Interviewer: One leucine on a target helix meets side chains from two helices of our 92-residue minibinder. The target is tRNA 2-thiouridine synthesizing protein B from Desulfovibrionales.

Its sequence is: MLFFVNKPEEKVLERIALVGGDEDKALLLVGDAAVLGTAHWEEKLEDMDVEDIYVAKDAVDARNIELSDNCEVVDYAQMVDLLLGSDEKVVSL

The binder starts as: SAADLARLQELGANAENLSKEELKEVLAILFKLFFGGAPVSPKEKSAAVRTAKNIRDVIAKKYGATYDPSGKDTPESIFNESLQVIVQVVKQ

Designer: That leucine is target Leu84. All structures and binding effects here are computed, not measured. Each trial mutates the best binder so far, the baseline, and only improvements carry forward.

Interviewer: Binder Leu83, in helix 4, rests against target Phe4 and Leu83. Is the binder worse after Leu83 to Gly?

Designer: Yes, it is predicted to bind worse. No reliable pose emerges; glycine probably removes packing and loosens the helix.

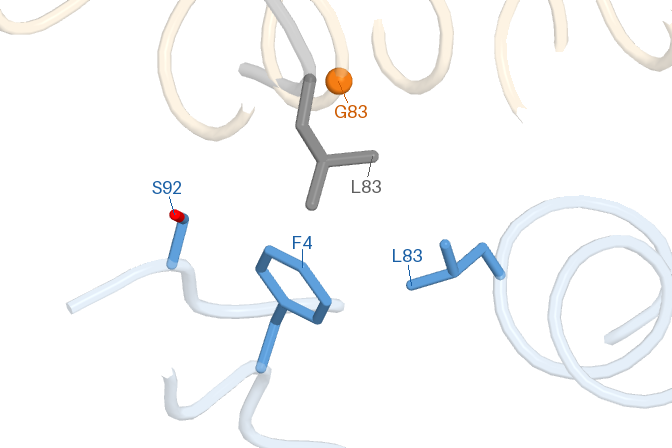
Leu83 to Gly near target Phe4, Leu83 and Ser92, with the old side chain gray, the new orange and target residues blue. Here and below, any dashes link polar atoms that lie close in one sampled model; the description keeps to bonds found in a majority of the models.

Interviewer: Binder Lys24, in helix 2, touches target Val80 and Leu84. Tell me plainly whether Lys24 to Ile helps or harms.

Designer: It harms predicted binding severely and leaves the pose uncertain. A short, branched, uncharged side chain may fit poorly here.

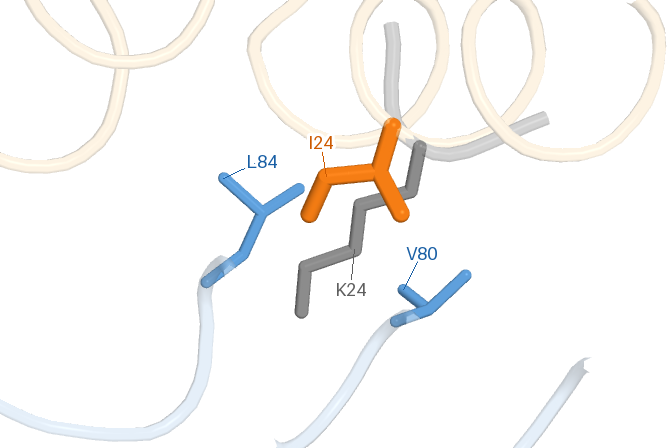
Lys24 to Ile, with target Val80 and Leu84.

Interviewer: Binder Ile86, in helix 4, also meets target Leu84. If I introduce Ile86 to Lys, does binding go down?

Designer: Yes, predicted binding drops. Lysine only grazes that leucine, and its charge may be unwelcome beside a nonpolar patch.

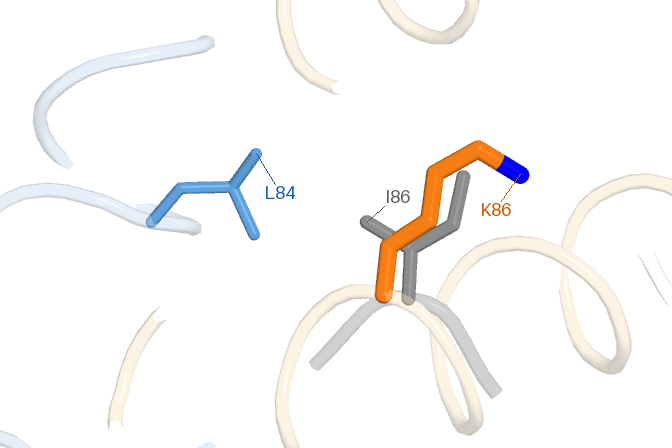
Ile86 to Lys beside target Leu84.

Interviewer: Binder Lys32, in helix 2, lies against target Tyr76. After Lys32 to Ile plus Ile86 to Tyr, is binding more or less avid?

Designer: Apparently neither in the model, so the baseline stays. Isoleucine keeps the contact with target Tyr76, while the new tyrosine just brushes target Leu84.

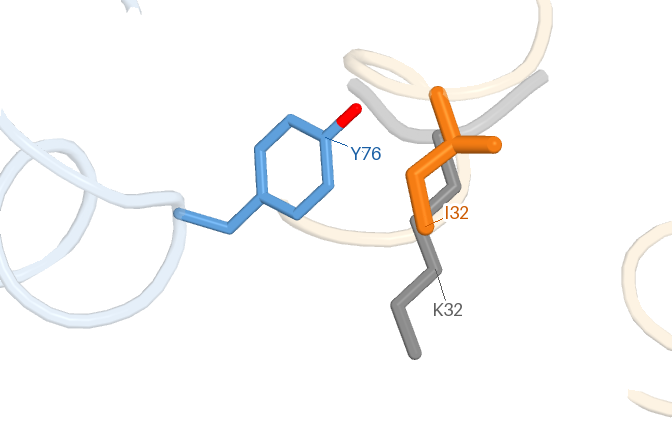
Lys32 to Ile beside target Tyr76.

Interviewer: Could you check whether Lys32 to Asn, at that same contact, gives the target a stronger partner?

Designer: No, a weaker one is predicted, with no dependable pose. Asparagine probably offers the aromatic ring too little hydrocarbon.

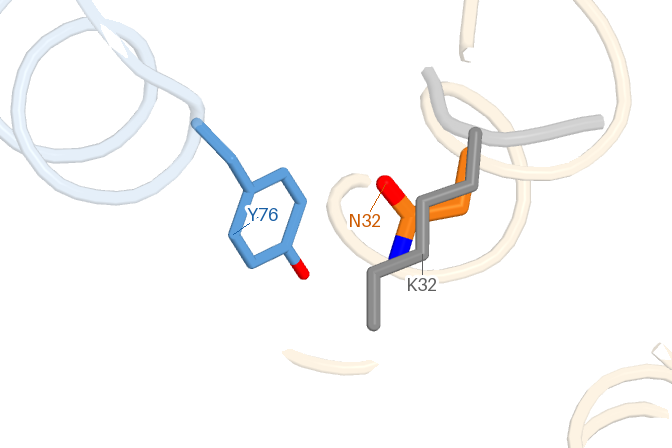
Lys32 to Asn, with target Tyr76.

Interviewer: Binder Glu76, in helix 4, has a backbone hydrogen bond with target Asn6. Is the binder worse after Glu76 to Met plus Leu83 to Ile?

Designer: Yes, modelled binding is worse. Methionine touches target Phe4, Asn6 and Ser92, but isoleucine misses target Phe4, and binder positions 76 and 80 lose their hydrogen bonds to target Asn6. Either mutation could be responsible.

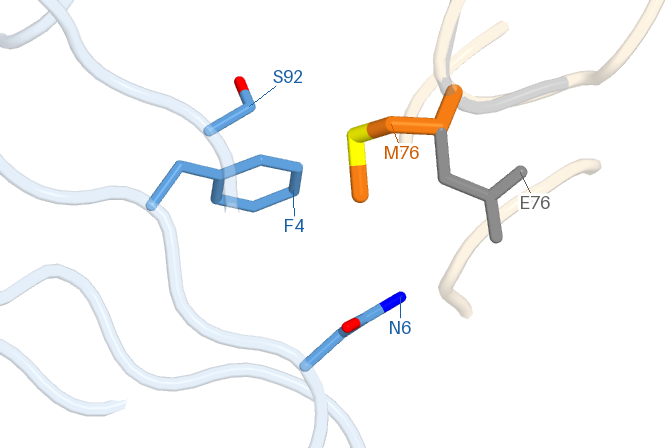
Glu76 to Met near target Phe4, Asn6 and Ser92, with the old binder laid onto the new pose.

Interviewer: Binder Gly37, in a loop, hardly reaches target Asp58. Does Gly37 to Glu help or harm?

Designer: It helps predicted binding and joins the baseline. Glutamate forms a salt bridge with target Arg63, lies against target Asp58, Ala59 and Ala62, and makes a backbone hydrogen bond with that aspartate. These gains seem to outweigh having two negative charges close together.

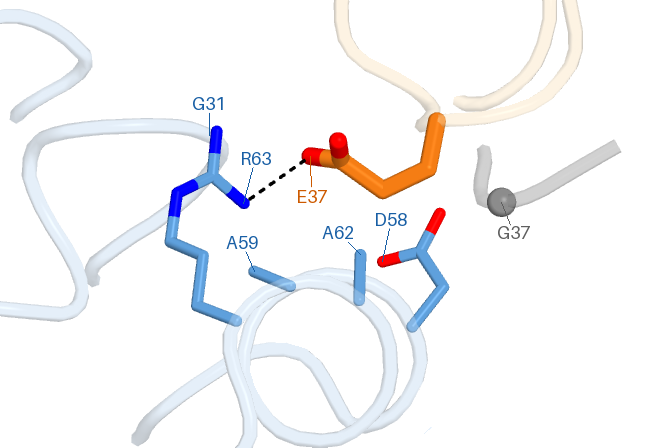
Gly37 to Glu, with target Asp58, Ala59, Ala62 and Arg63.

Interviewer: Neighboring binder Gly36 skims target Asp58 and Tyr76. If I introduce Gly36 to Arg, does binding fall?

Designer: No, it holds steady in the prediction, and glycine stays. Arginine scarcely engages either residue, so it probably adds little.

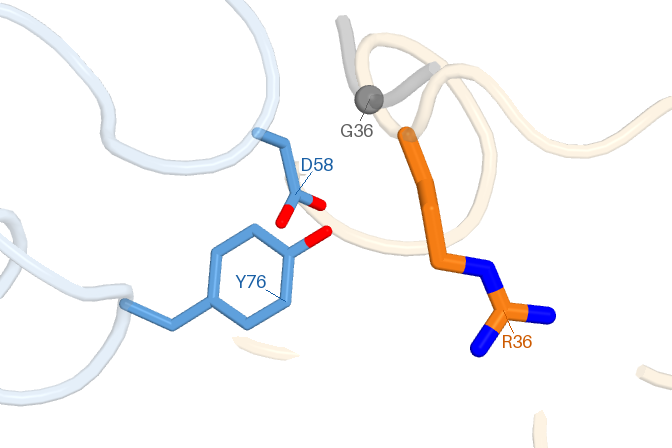
Gly36 to Arg near target Asp58 and Tyr76.

Interviewer: Binder Ala28, in helix 2, grazes target Tyr76 and Val80; binder Val87, in helix 4, contacts target Leu84. After Ala28 to Leu and Val87 to Arg, is binding more or less avid?

Designer: More avid, the model suggests, and both carry forward. Leucine rests on target Tyr76 and Ala77. Arginine still contacts target Leu84 and hydrogen-bonds to the target backbone at Leu83, Ser86 and Glu88. Both plausibly contribute, but neither is tested alone.

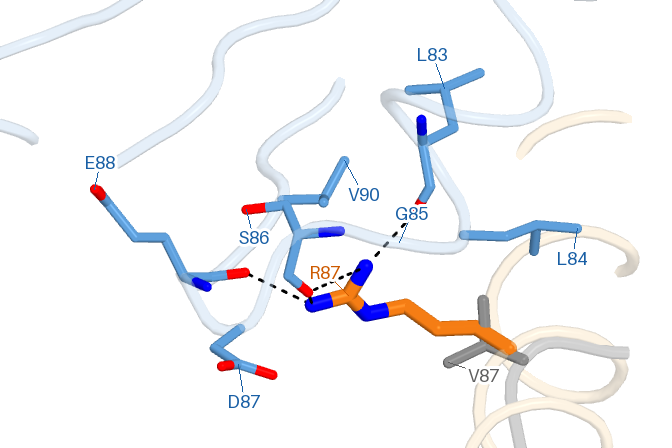
Val87 to Arg, with target Leu83, Leu84, Ser86 and Glu88.

Interviewer: Binder Glu37 spans target Asp58 to Arg63. Does Glu37 to Asp make a stronger partner?

Designer: No, a weaker one, by prediction. The salt bridge and the contact with target Ala62 survive, but those with target Asp58 and Ala59 go, probably because aspartate is one carbon shorter.

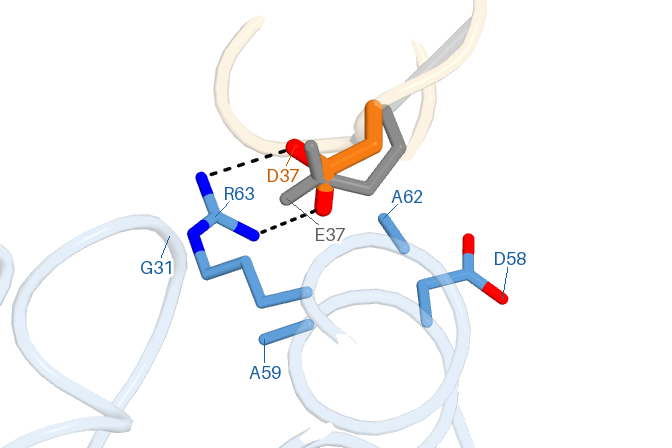
Glu37 to Asp near target Asp58, Ala59, Ala62 and Arg63.

Interviewer: Binder Glu76 now pairs with target Lys7, while binder Lys91, in helix 4, pairs with target Asp87 and bonds to target Ser86's backbone. Is the binder worse after Glu76 to Gln and Lys91 to Trp?

Designer: Yes, computed binding is worse. Glutamine hydrogen-bonds to target Ser92, and tryptophan lies along target Leu84 to Ser86. Losing both salt bridges may explain the drop, though the blame cannot be divided.

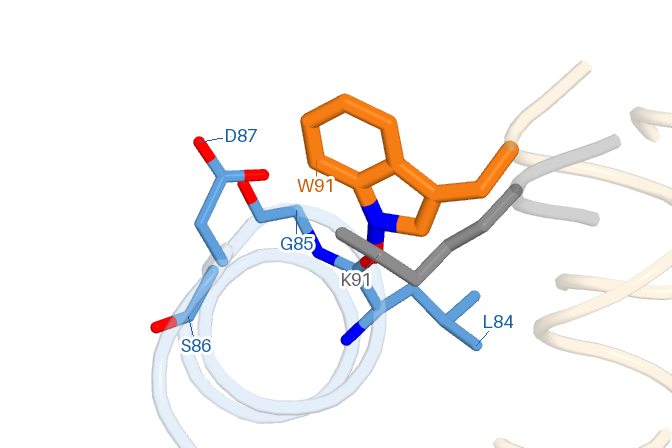
Lys91 to Trp, with target Leu84, Gly85, Ser86 and Asp87.

Interviewer: Binder Lys32 still leans on target Tyr76. Plainly, does Lys32 to Ala help or harm?

Designer: It harms predicted binding. Alanine still touches the tyrosine but presumably covers less of it.

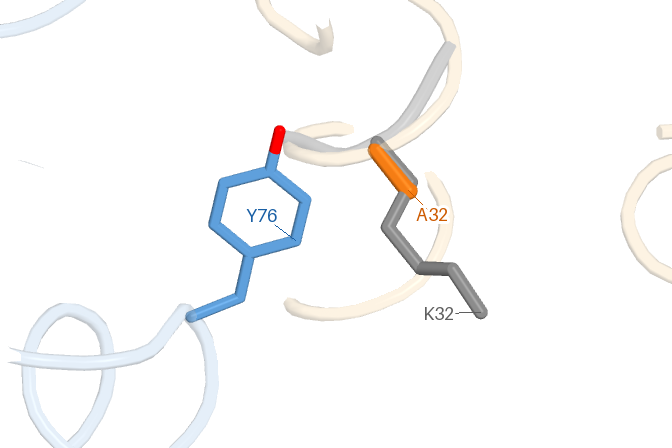
Lys32 to Ala beside target Tyr76.

Interviewer: Binder Lys24 touches target Leu84, while binder Ser82, in helix 4, has no lasting target contact. With Lys24 to Arg and Ser82 to Leu, does binding go down?

Designer: No, modelled binding holds, and neither is kept. Arginine retains the leucine contact and adds a salt bridge to target Asp81, suggesting another long, positive chain fits. Binder Leu82 finds no steady partner.

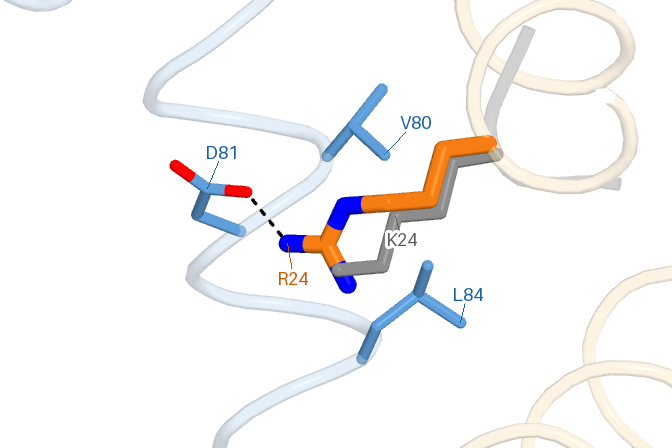
Lys24 to Arg, with target Val80, Asp81 and Leu84.

Interviewer: Back at the salt bridge with target Arg63, is binding more or less avid after Glu37 to Met?

Designer: Less avid, the prediction suggests. Methionine keeps the packing and backbone hydrogen bond and even reaches target Gly31, so the missing salt bridge is the likely cost.

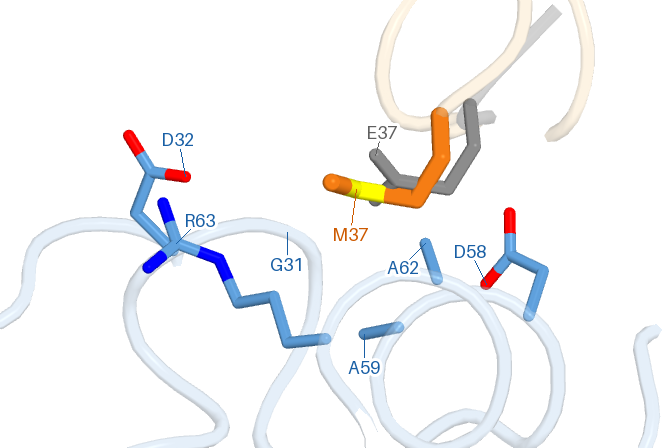
Glu37 to Met near target Gly31, Asp58, Ala62 and Arg63.

Interviewer: Binder Leu27, in helix 2, contacts target Val80 and Leu84. Does Leu27 to Ile give a stronger partner?

Designer: No, an equivalent one is predicted, so leucine stays. Isoleucine keeps only target Leu84, but binder Leu83 and Ile86 now touch that residue too, perhaps compensating.

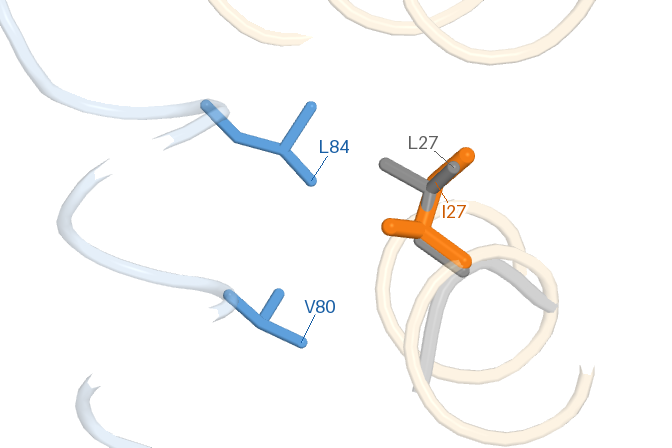
Leu27 to Ile, with target Val80 and Leu84.

Interviewer: Binder Val89, in helix 4, makes no consistent target contact. Is the binder worse after Val89 to Ile?

Designer: No, expected binding is about the same, and the baseline stands. Isoleucine likewise stays off the target, which probably explains it.

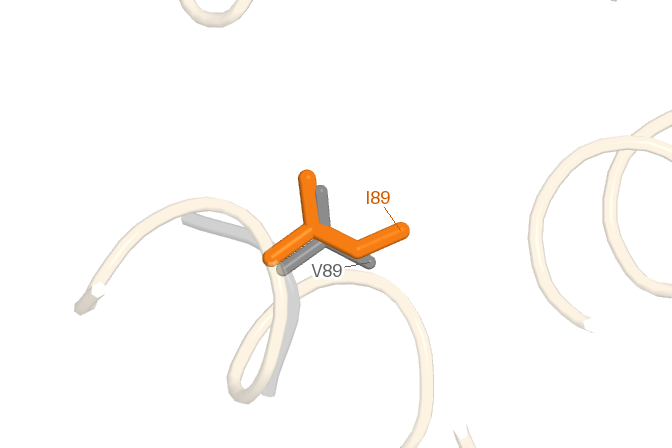
Val89 to Ile, with no target residue close enough to draw.

Interviewer: Binder Lys32 meets target Tyr76, and binder Glu76 pairs with target Lys7. Does Lys32 to Ile with Glu76 to Leu help or harm?

Designer: Neither, really, in the model, so both are dropped. Isoleucine only brushes the tyrosine, while leucine trades the salt bridge for contact with target Phe4. Gains and losses may cancel.

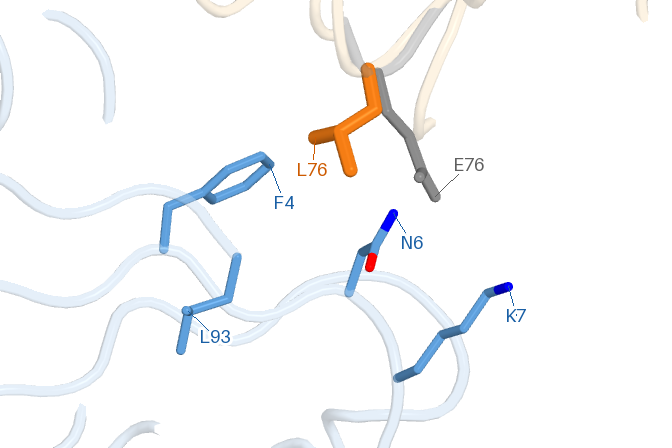
Glu76 to Leu near target Phe4, Asn6 and Lys7.

Interviewer: Binder Phe31, in helix 2, sits among target Phe4, Val30, Tyr76, Met79 and Leu83. If I introduce Phe31 to Leu, does binding go down?

Designer: No, predicted binding rises greatly, making this the baseline. Leucine keeps target Phe4, Tyr76 and Leu83, while binder Lys24 regains target Val80 and binder Val90 regains target Leu84. A smaller side chain may let the helices settle better, but the contacts alone don't explain so large a gain.

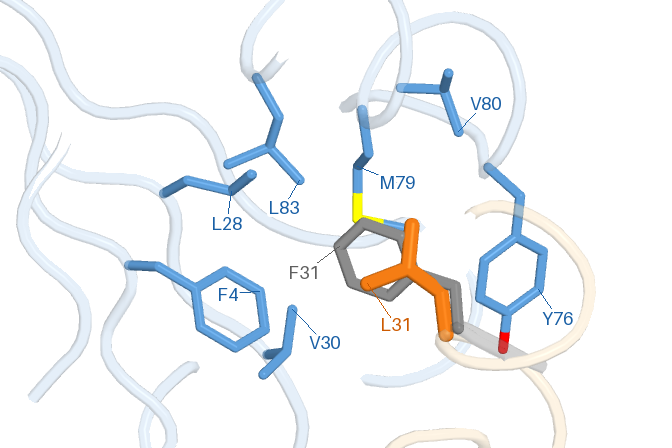
Phe31 to Leu, with target Phe4, Val30, Tyr76, Met79 and Leu83.

Interviewer: Which design comes out best overall?

Designer: The one carrying Ala28 to Leu, Phe31 to Leu, Gly37 to Glu and Val87 to Arg. It is predicted to bind far better than the start, with a confidently modelled interface.

Its sequence is: SAADLARLQELGANAENLSKEELKEVLLILLKLFFGEAPVSPKEKSAAVRTAKNIRDVIAKKYGATYDPSGKDTPESIFNESLQVIRQVVKQ

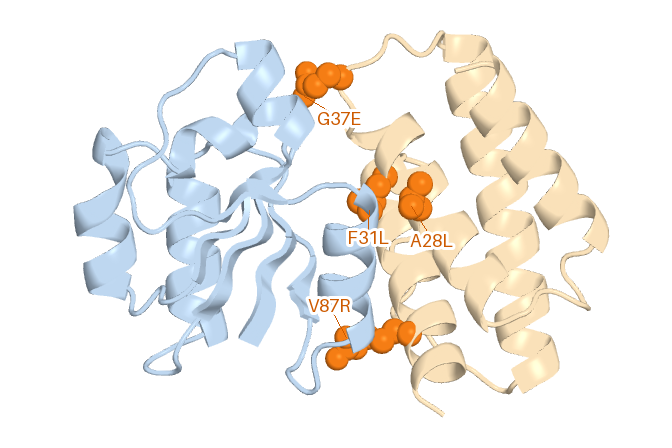
The final complex, with the target pale blue, the binder pale orange and side chains that differ from the start as orange spheres.

Interviewer: What does this target want from a binder?

Designer: The predictions favor nonpolar cover for target Phe4, Tyr76, Val80, Leu83 and Leu84, supplied by binder Leu27, Leu28, Leu31, Phe35, Phe79, Leu83 and Val90, with leucine much preferred to phenylalanine at 31. Around that patch, they favor a long, positive side chain at binder position 24 and enough hydrocarbon at 32. Binder Glu37 combines reach with a charge suited to target Arg63, while binder Arg87 and Lys91 bond to the target's helix end and following loop.

On the binder, the predictions argue against isoleucine at 24, alanine or asparagine at 32, glycine, aspartate or methionine at 37, glycine at 83 and lysine at 86.